Designing an antibody Fv against a DUF7344 domain-containing protein

The target is a DUF7344 domain-containing protein from Halegenticoccus: MAAENSELSGRDEVNDVSELLSNPRRQYVVEALDASDGDSVELAALVDDVRELEAADSGGVTDDRTAVALELHHVHLPKLADIGVATYDADRKRVTPDRTRVADLLRAAKEAYRLLSSDA

The starting Fv, numbered sequentially along each chain, is: VH: QVQLQESGPGLVKPSETLSLTCTVSGGSISGYNWSWIRQPPGKGLEWIGYISSRGNTNYNPSLKSRVTISVDTAKNQFSLNLNSVTAADTAVYYCARYGSWLFFLLGGIFGMDVWGQGTPVTVSS VL: DIVMTQSPLSLPVTPGEPASMSCRSSQSYLFAGRSNKVDWYLQKPGQSPQLLIYLTSKRASGVSDRFSGSGSGTNFTLKISRVEAEDVGVYYCMQSHLGLYTFGPGTKVDIK

Predicted complex (target, then binder):
């Protein structure tokens, strides 16, 4: 178990970074969670935070709040929960980030992004 | 250590295009957002617009129809074009960097953490 | 359209004493549980602006802890706990929201 968990953990880390880097909106969710101060974040507040970050990166263009909320609820928060970044209570629509895991994942993604962009 | 330097003509005729370049040294242009700001003589700061690390632009609505901001990664530069200038466009023009990668981290600095020295531009016949 | 105002427009100060100035936004919003993303910049005479405070209350790297920012709703404050002669200049607040950036008109700080 320990040796297999170590090897699986290393492989899981590559998959986790790839999952984050594959979708800009999922990246913004993680960034918004990292910026938040409380123990948990309401989905509605997170949607507004994501829309704020997306607008800054997309030249002021934002998707409809309802469309963003549906995608976070059905796609991104479940995927982030699967990789241990946060716990999502879908009934209460509250997200509890694991702040150490969030910081580690952002650091790993930042390093991967830097390496990929230096090839250009 | 990162330094920004504006360059371009100091005098531009009315109705022509103002073209400025900001050269980034001591650091990479990649991974940051880059902004142009101006200051008319004796007046306050006015944000003109930015180009994001992903290449997207946003502009001050009052200037949007006349402004283009672009980046040249190979030259480590970004540029401002302001069309159809008038005397009202006389100002000191600054370039600035936002202090964090929006993409990766909110633990860095949101804000214009590095500024150029400014370049005065006069619009006159 | 967001309007930023600052008060006072002129602030005479005495070295060694505290100073305070305010900034107000015409609109309120939240980001990451905080009111408005507000920065503060100092432009010393003859110099480019420099960042002092970002995200309403966070000091930029290398900025003295004499400077502190706070705010909620539409009202934001910059405080200097002990003014020094080198603090002279114009202080600008700036709000960012949905990819748009708006500077306030500035507060000019001078020695009495």

All structures and binding outcomes here are computed predictions, not measurements.

Were the binder to carry heavy-chain S52M and light-chain K37Y, how would it fare against the reference, for now the starting design? Ser52 hydrogen-bonds to the backbone of target Asp57, and Lys37 forms a salt bridge with target Glu52. It would likely fare far worse. No reliable pose emerges, so any explanation is tentative, but methionine lacks serine's hydroxyl and tyrosine lacks lysine's charge.

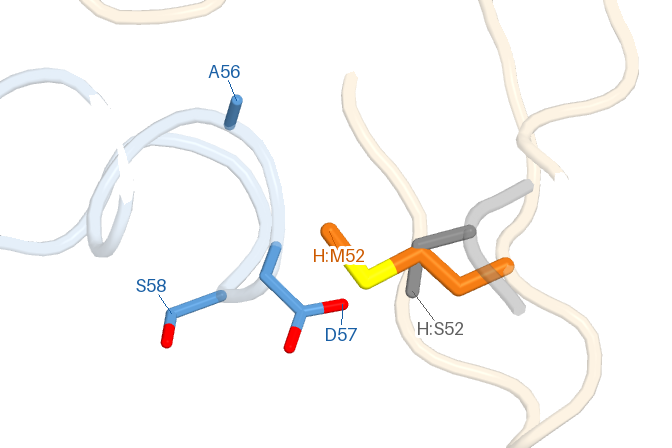
Heavy-chain S52M laid onto the earlier pose near target Ala56, Asp57 and Ser58, with the old side chain gray, the new one orange and target residues blue. These views use one predicted model apiece and draw its polar contacts as dashes; the discussion ignores those that don't recur across predictions.

Do heavy-chain L102F and F103Y damage the interface? Leu102 grazes target Glu31, while Phe103 rests against target Tyr113. No, binding likely holds, and the reference stays. Both new rings only brush Glu31, suggesting that these positions contribute little in this pose.

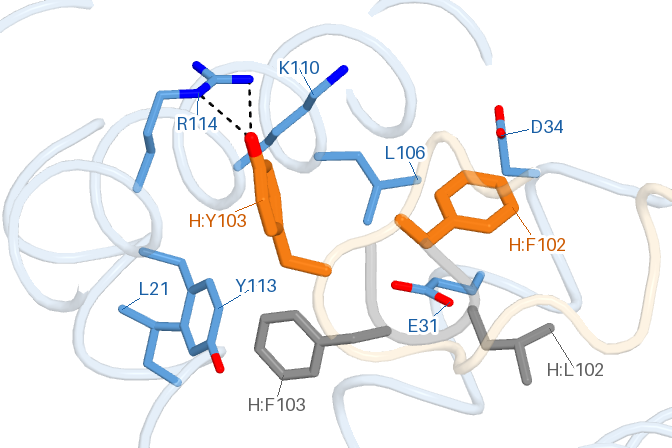
Heavy-chain L102F and F103Y with target residues including Glu31, Lys110 and Tyr113.

How would you characterise the impact of light-chain A32L and K37Y on the bound state? Ala32 touches target Ala35 and Ser36 and bonds through its backbone to target Asp49; Lys37 pairs with Glu52. The modelled bound state is greatly destabilised. Leu32 keeps the backbone bond and still packs, but Tyr37 finds no lasting partner. The lost salt bridge is a suspect shared with the first round, though K37Y is not tested alone.

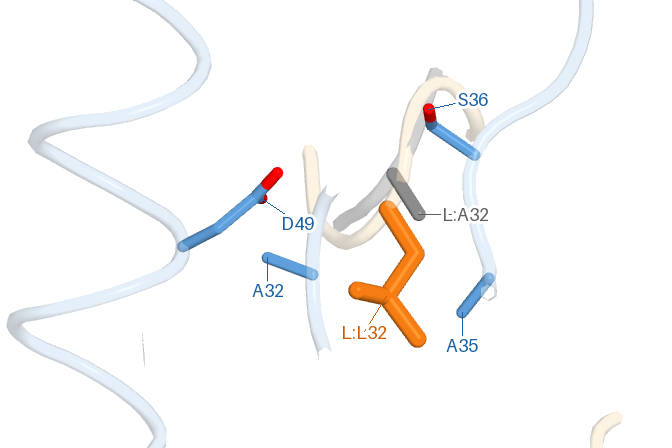
Light-chain A32L with target Ala32, Ala35, Ser36 and Asp49.

Do heavy-chain F104W and light-chain A32S cost us anything? Phe104 lies against target Ala109, Lys110 and Tyr113, its backbone bonded to Glu31, and Ala32 contacts Ala35, Ser36 and Asp49. Yes, predicted binding drops. Trp104 retains only Lys110 and Tyr113, and Ser32 only the Asp49 bond. Heavy-chain Ser52 also loses its bond to the Asp57 backbone, so the cost may be spread across the interface.

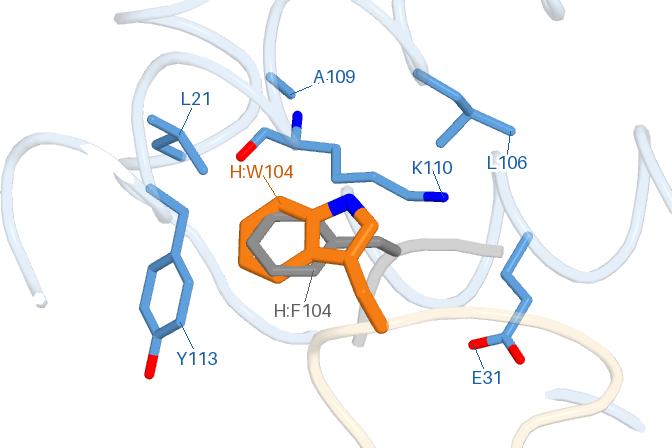
Heavy-chain F104W with target residues including Glu31, Ala109, Lys110 and Tyr113.

Does the variant with heavy-chain F104L and light-chain L98T enhance binding? Phe104 has the contacts just described; Leu98 packs against target Glu52 and Ala55 and makes a backbone bond to Glu52. No, predicted binding is about unaltered, and the reference stays. Thr98 preserves that bond and the Ala55 contact. Leu104 merely skims Glu31, so the old ring's packing appears dispensable here.

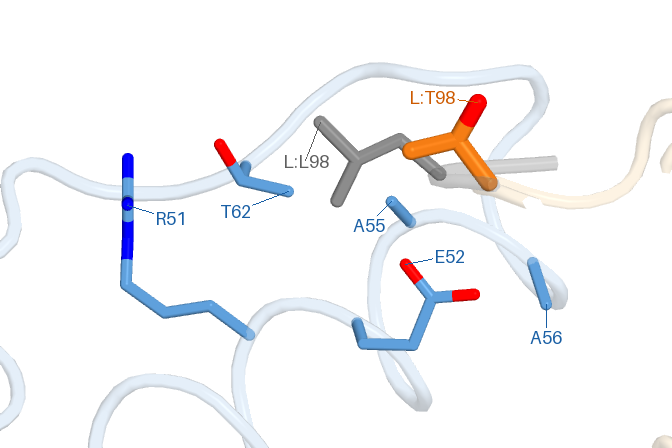
Light-chain L98T with target residues including Arg51, Glu52 and Ala55.

Can I order heavy-chain W101G and L106H without worrying about losing binding? Trp101 hardly reaches target Lys110, and Leu106 leans on target Leu53. Yes, binding is predicted to improve, and this becomes the reference. Gly101 makes no steady contact, His106 settles against Glu31, and heavy-chain Tyr50 gains a bond to the backbone of target Ala55. Histidine may suit the acidic neighbour, or glycine may let the loop relax; this round cannot separate the two.

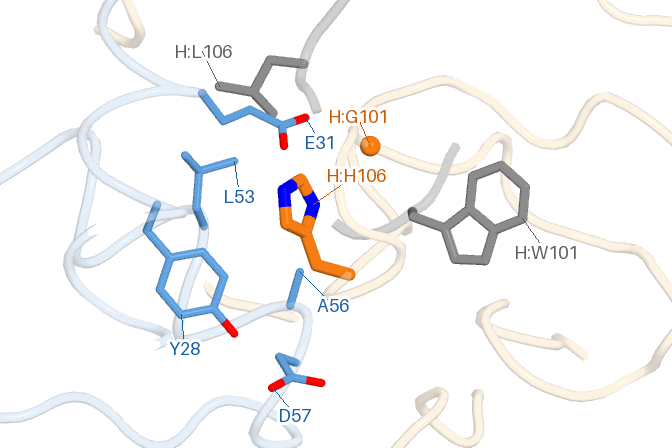
Heavy-chain W101G and L106H, with the old binder laid onto the new pose, near target Tyr28, Glu31, Leu53 and Asp57.

With heavy-chain L102R and light-chain F31Y added, how would the binder fare? Leu102 now touches target Leu106, and Phe31 sits against target Asp49, Glu52 and Leu53. Likely better than the reference, so both mutations carry forward. The pose shifts: Tyr31 packs against target Ala44 and Arg65 and bonds through its backbone to Asp48. The backbones of heavy-chain Arg102 and Leu105 bond to Lys110 and Glu31, respectively, while light-chain Ala32 leaves Ala35 and Ser36. The gain may come from this reseating more than from either side chain.

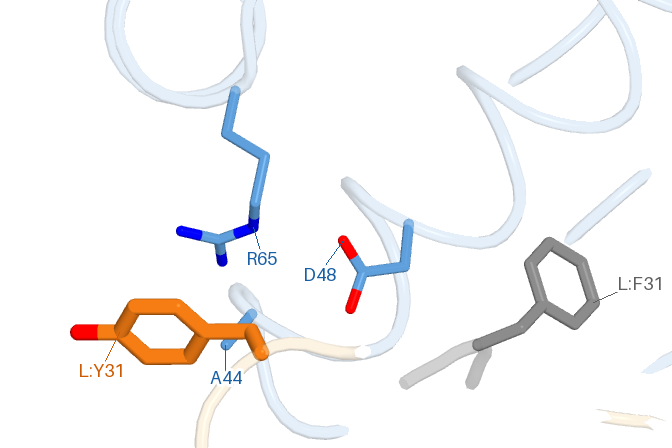
Light-chain F31Y, with the old binder laid onto the new pose, near target Ala44, Asp48 and Arg65.

Would heavy-chain L105F and H106N damage this interface? Leu105 packs against target Gln27, Ala109 and Lys110, its backbone bonded to Glu31. His106 hydrogen-bonds to Gln27 and Glu31 and touches target Tyr28 and Asp57. Yes, binding likely suffers. Phe105 keeps only Gln27 and Asn106 only Tyr28. Arg102 finds a salt bridge with target Asp34, but this apparently cannot replace the lost network.

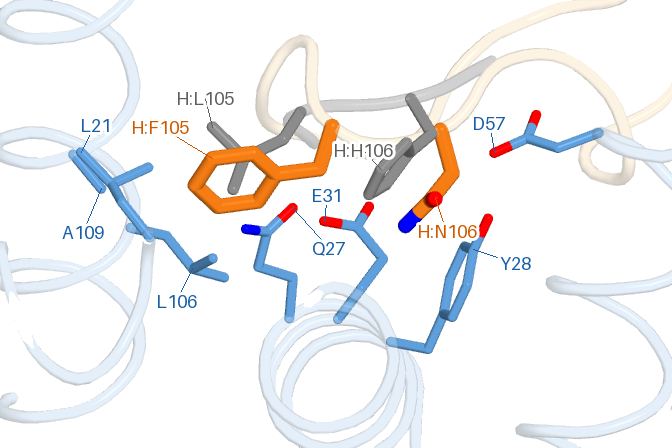
Heavy-chain L105F and H106N with target residues including Gln27, Tyr28, Glu31 and Ala109.

What do heavy-chain R54N and L105Y do to the bound state? Arg54 forms a salt bridge with target Asp57, and Leu105 sits among Gln27, Ala109 and Lys110. The bound state is predicted to be destabilised. Neutral Asn54 scarcely meets Asp57, Tyr105 has no stable contact, and His106 lets go of Gln27. Either the missing charge or the disturbed loop could be responsible.

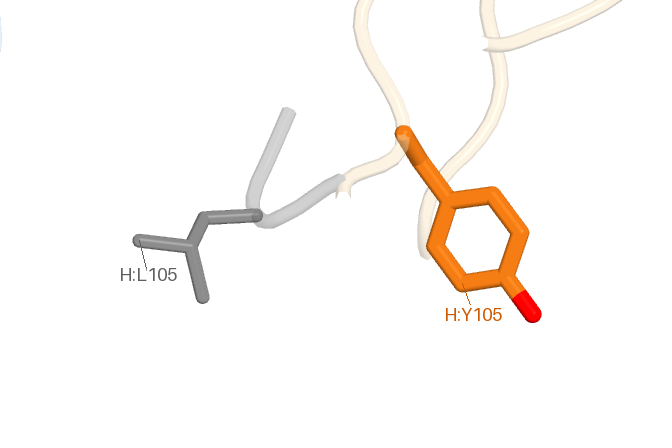
Heavy-chain L105Y, with the old binder laid onto the new pose and no target residue close enough to draw.

Is there a cost to heavy-chain F103R and L105F? Phe103 packs against target Leu106 and Arg107, and Leu105 against Gln27, Ala109 and Lys110. Yes, the predicted loss is large. Arg103 turns to form salt bridges with Glu31 and Asp57, and Phe105 packs broadly, reaching target Leu20, Leu21 and Tyr113. These attractive contacts do not explain the result. Arg103 may be competing with His106, which loses its backbone bond to Glu31.

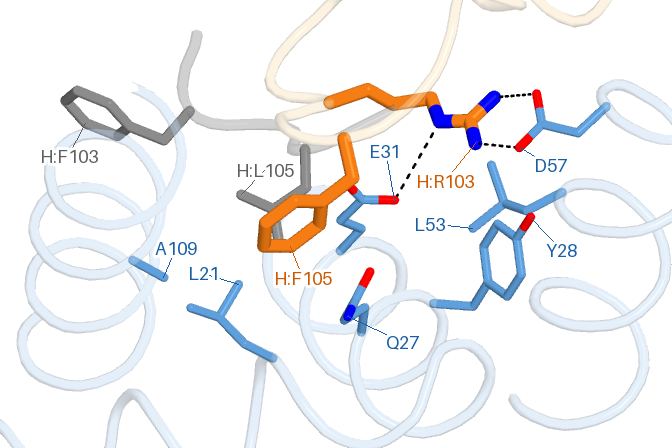
Heavy-chain F103R and L105F with target residues including Leu21, Gln27, Glu31 and Asp57.

Do heavy-chain N33W and light-chain R34N enhance binding? Asn33 lightly touches target Ala56, and Arg34 rests on target Ala45. No, they sharply reduce predicted binding. Asn34 still meets Ala45, and Trp33 presses against Ala56 and Asp57. Heavy-chain Tyr50 and Ser52 lose their bonds to the Ala55 and Asp57 backbones, although new bonds to the Asp57 side chain appear. The bulky ring plausibly crowds a closely fitted patch.

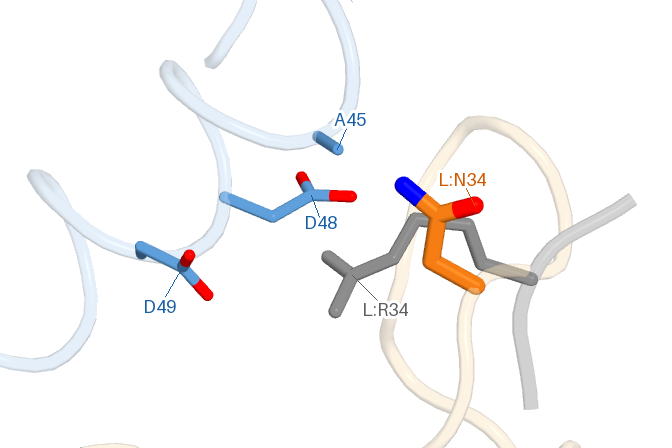
Light-chain R34N with target Ala45, Asp48 and Asp49.

Can I order heavy-chain Y50R and N56K without risking binding? Tyr50 bonds to the backbones of target Ala55 and Ala56, and Asn56 bonds to the Asp57 backbone and touches target Ser58. No, binding likely drops steeply. Arg50 keeps tyrosine's bonds, but Lys56 moves to target Val61 and the pose shifts, with Ser52 and Arg54 losing their packing on Asp57. Long, charged side chains seem a poor fit here, despite the target's acidity.

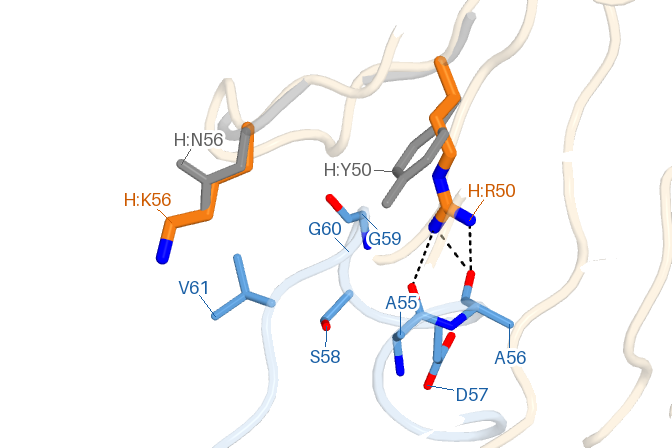
Heavy-chain Y50R and N56K, with the old binder laid onto the new pose, beside target Ala55 through Val61.

How would heavy-chain R54K and light-chain Y31F compare with the reference? Arg54 packs and pairs with target Asp57, while Tyr31 contacts Ala44, Asp48 and Arg65. Likely worse. Lys54 keeps the salt bridge but not the packing. Phe31 returns to Asp49, Glu52 and Leu53, and heavy-chain His106 loses its bonds to Glu31. This suggests that tyrosine helps hold the shifted pose, though R54K may share the blame.

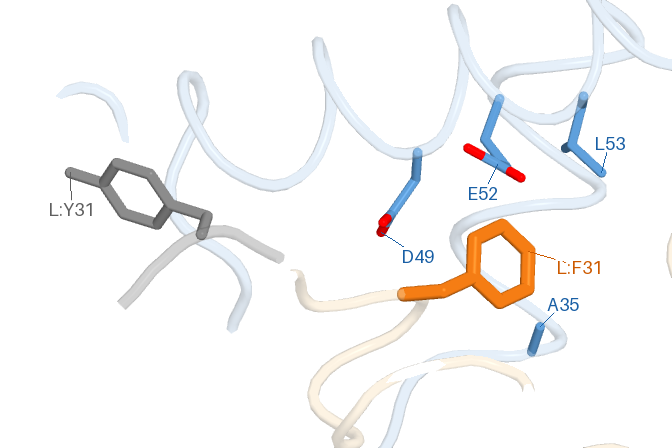
Light-chain Y31F, with the old binder laid onto the new pose, near target Ala35, Asp49, Glu52 and Leu53.

Do heavy-chain L105T and light-chain R34K harm the interface? Leu105 contacts target Gln27, Glu31, Ala109 and Lys110, and Arg34 touches Ala45. Yes, binding likely suffers. Lys34 gains a salt bridge with target Glu42, but Thr105 loses steady contact and His106 again releases Gln27. Leucine's shape may help keep its neighbour seated.

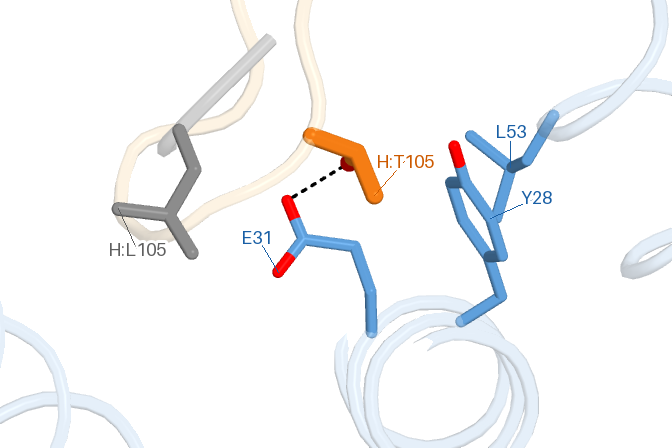
Heavy-chain L105T, with the old binder laid onto the new pose, near target Tyr28, Glu31 and Leu53.

The best design carries heavy-chain W101G, L102R and L106H with light-chain F31Y. Its interface is modelled with confidence, and it is predicted to bind far better than the start: VH: QVQLQESGPGLVKPSETLSLTCTVSGGSISGYNWSWIRQPPGKGLEWIGYISSRGNTNYNPSLKSRVTISVDTAKNQFSLNLNSVTAADTAVYYCARYGSGRFFLHGGIFGMDVWGQGTPVTVSS VL: DIVMTQSPLSLPVTPGEPASMSCRSSQSYLYAGRSNKVDWYLQKPGQSPQLLIYLTSKRASGVSDRFSGSGSGTNFTLKISRVEAEDVGVYYCMQSHLGLYTFGPGTKVDIK

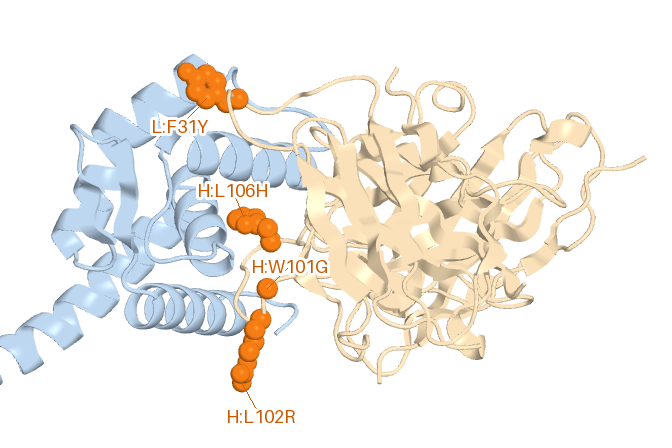
The final complex, with the target pale blue, the binder pale orange and side chains that differ from the start as orange spheres.

The predictions favor a binder that holds several patches together. Around target Gln27 and Glu31, they favor heavy-chain His106 for hydrogen bonding and the branched, nonpolar Leu105 for packing, supported by Gly101, Arg102 and an aromatic Phe103. Along target Ala55 to Ser58, they favor heavy-chain Tyr50, a small Ser52 and Asn56 bonding to the backbone, with Arg54 pairing with Asp57. On the light chain, they favor Tyr31 against target Ala44 and Arg65, while the backbone of Leu98 bonds to target Glu52 and Lys58 pairs with target Asp37.

The predictions argue against aromatic or small polar replacements for heavy-chain Leu105, bulk at heavy-chain 33 or 52, long positive side chains at heavy-chain 50, 56 or 103, and, in the starting pose, tyrosine at light-chain 37. Because mutations come in pairs, each preference remains an inference. New salt bridges repeatedly fail to make up for displaced contacts, so preserving the hydrogen bonds to Glu31 and the Asp57 backbone looks more useful than adding positive charge.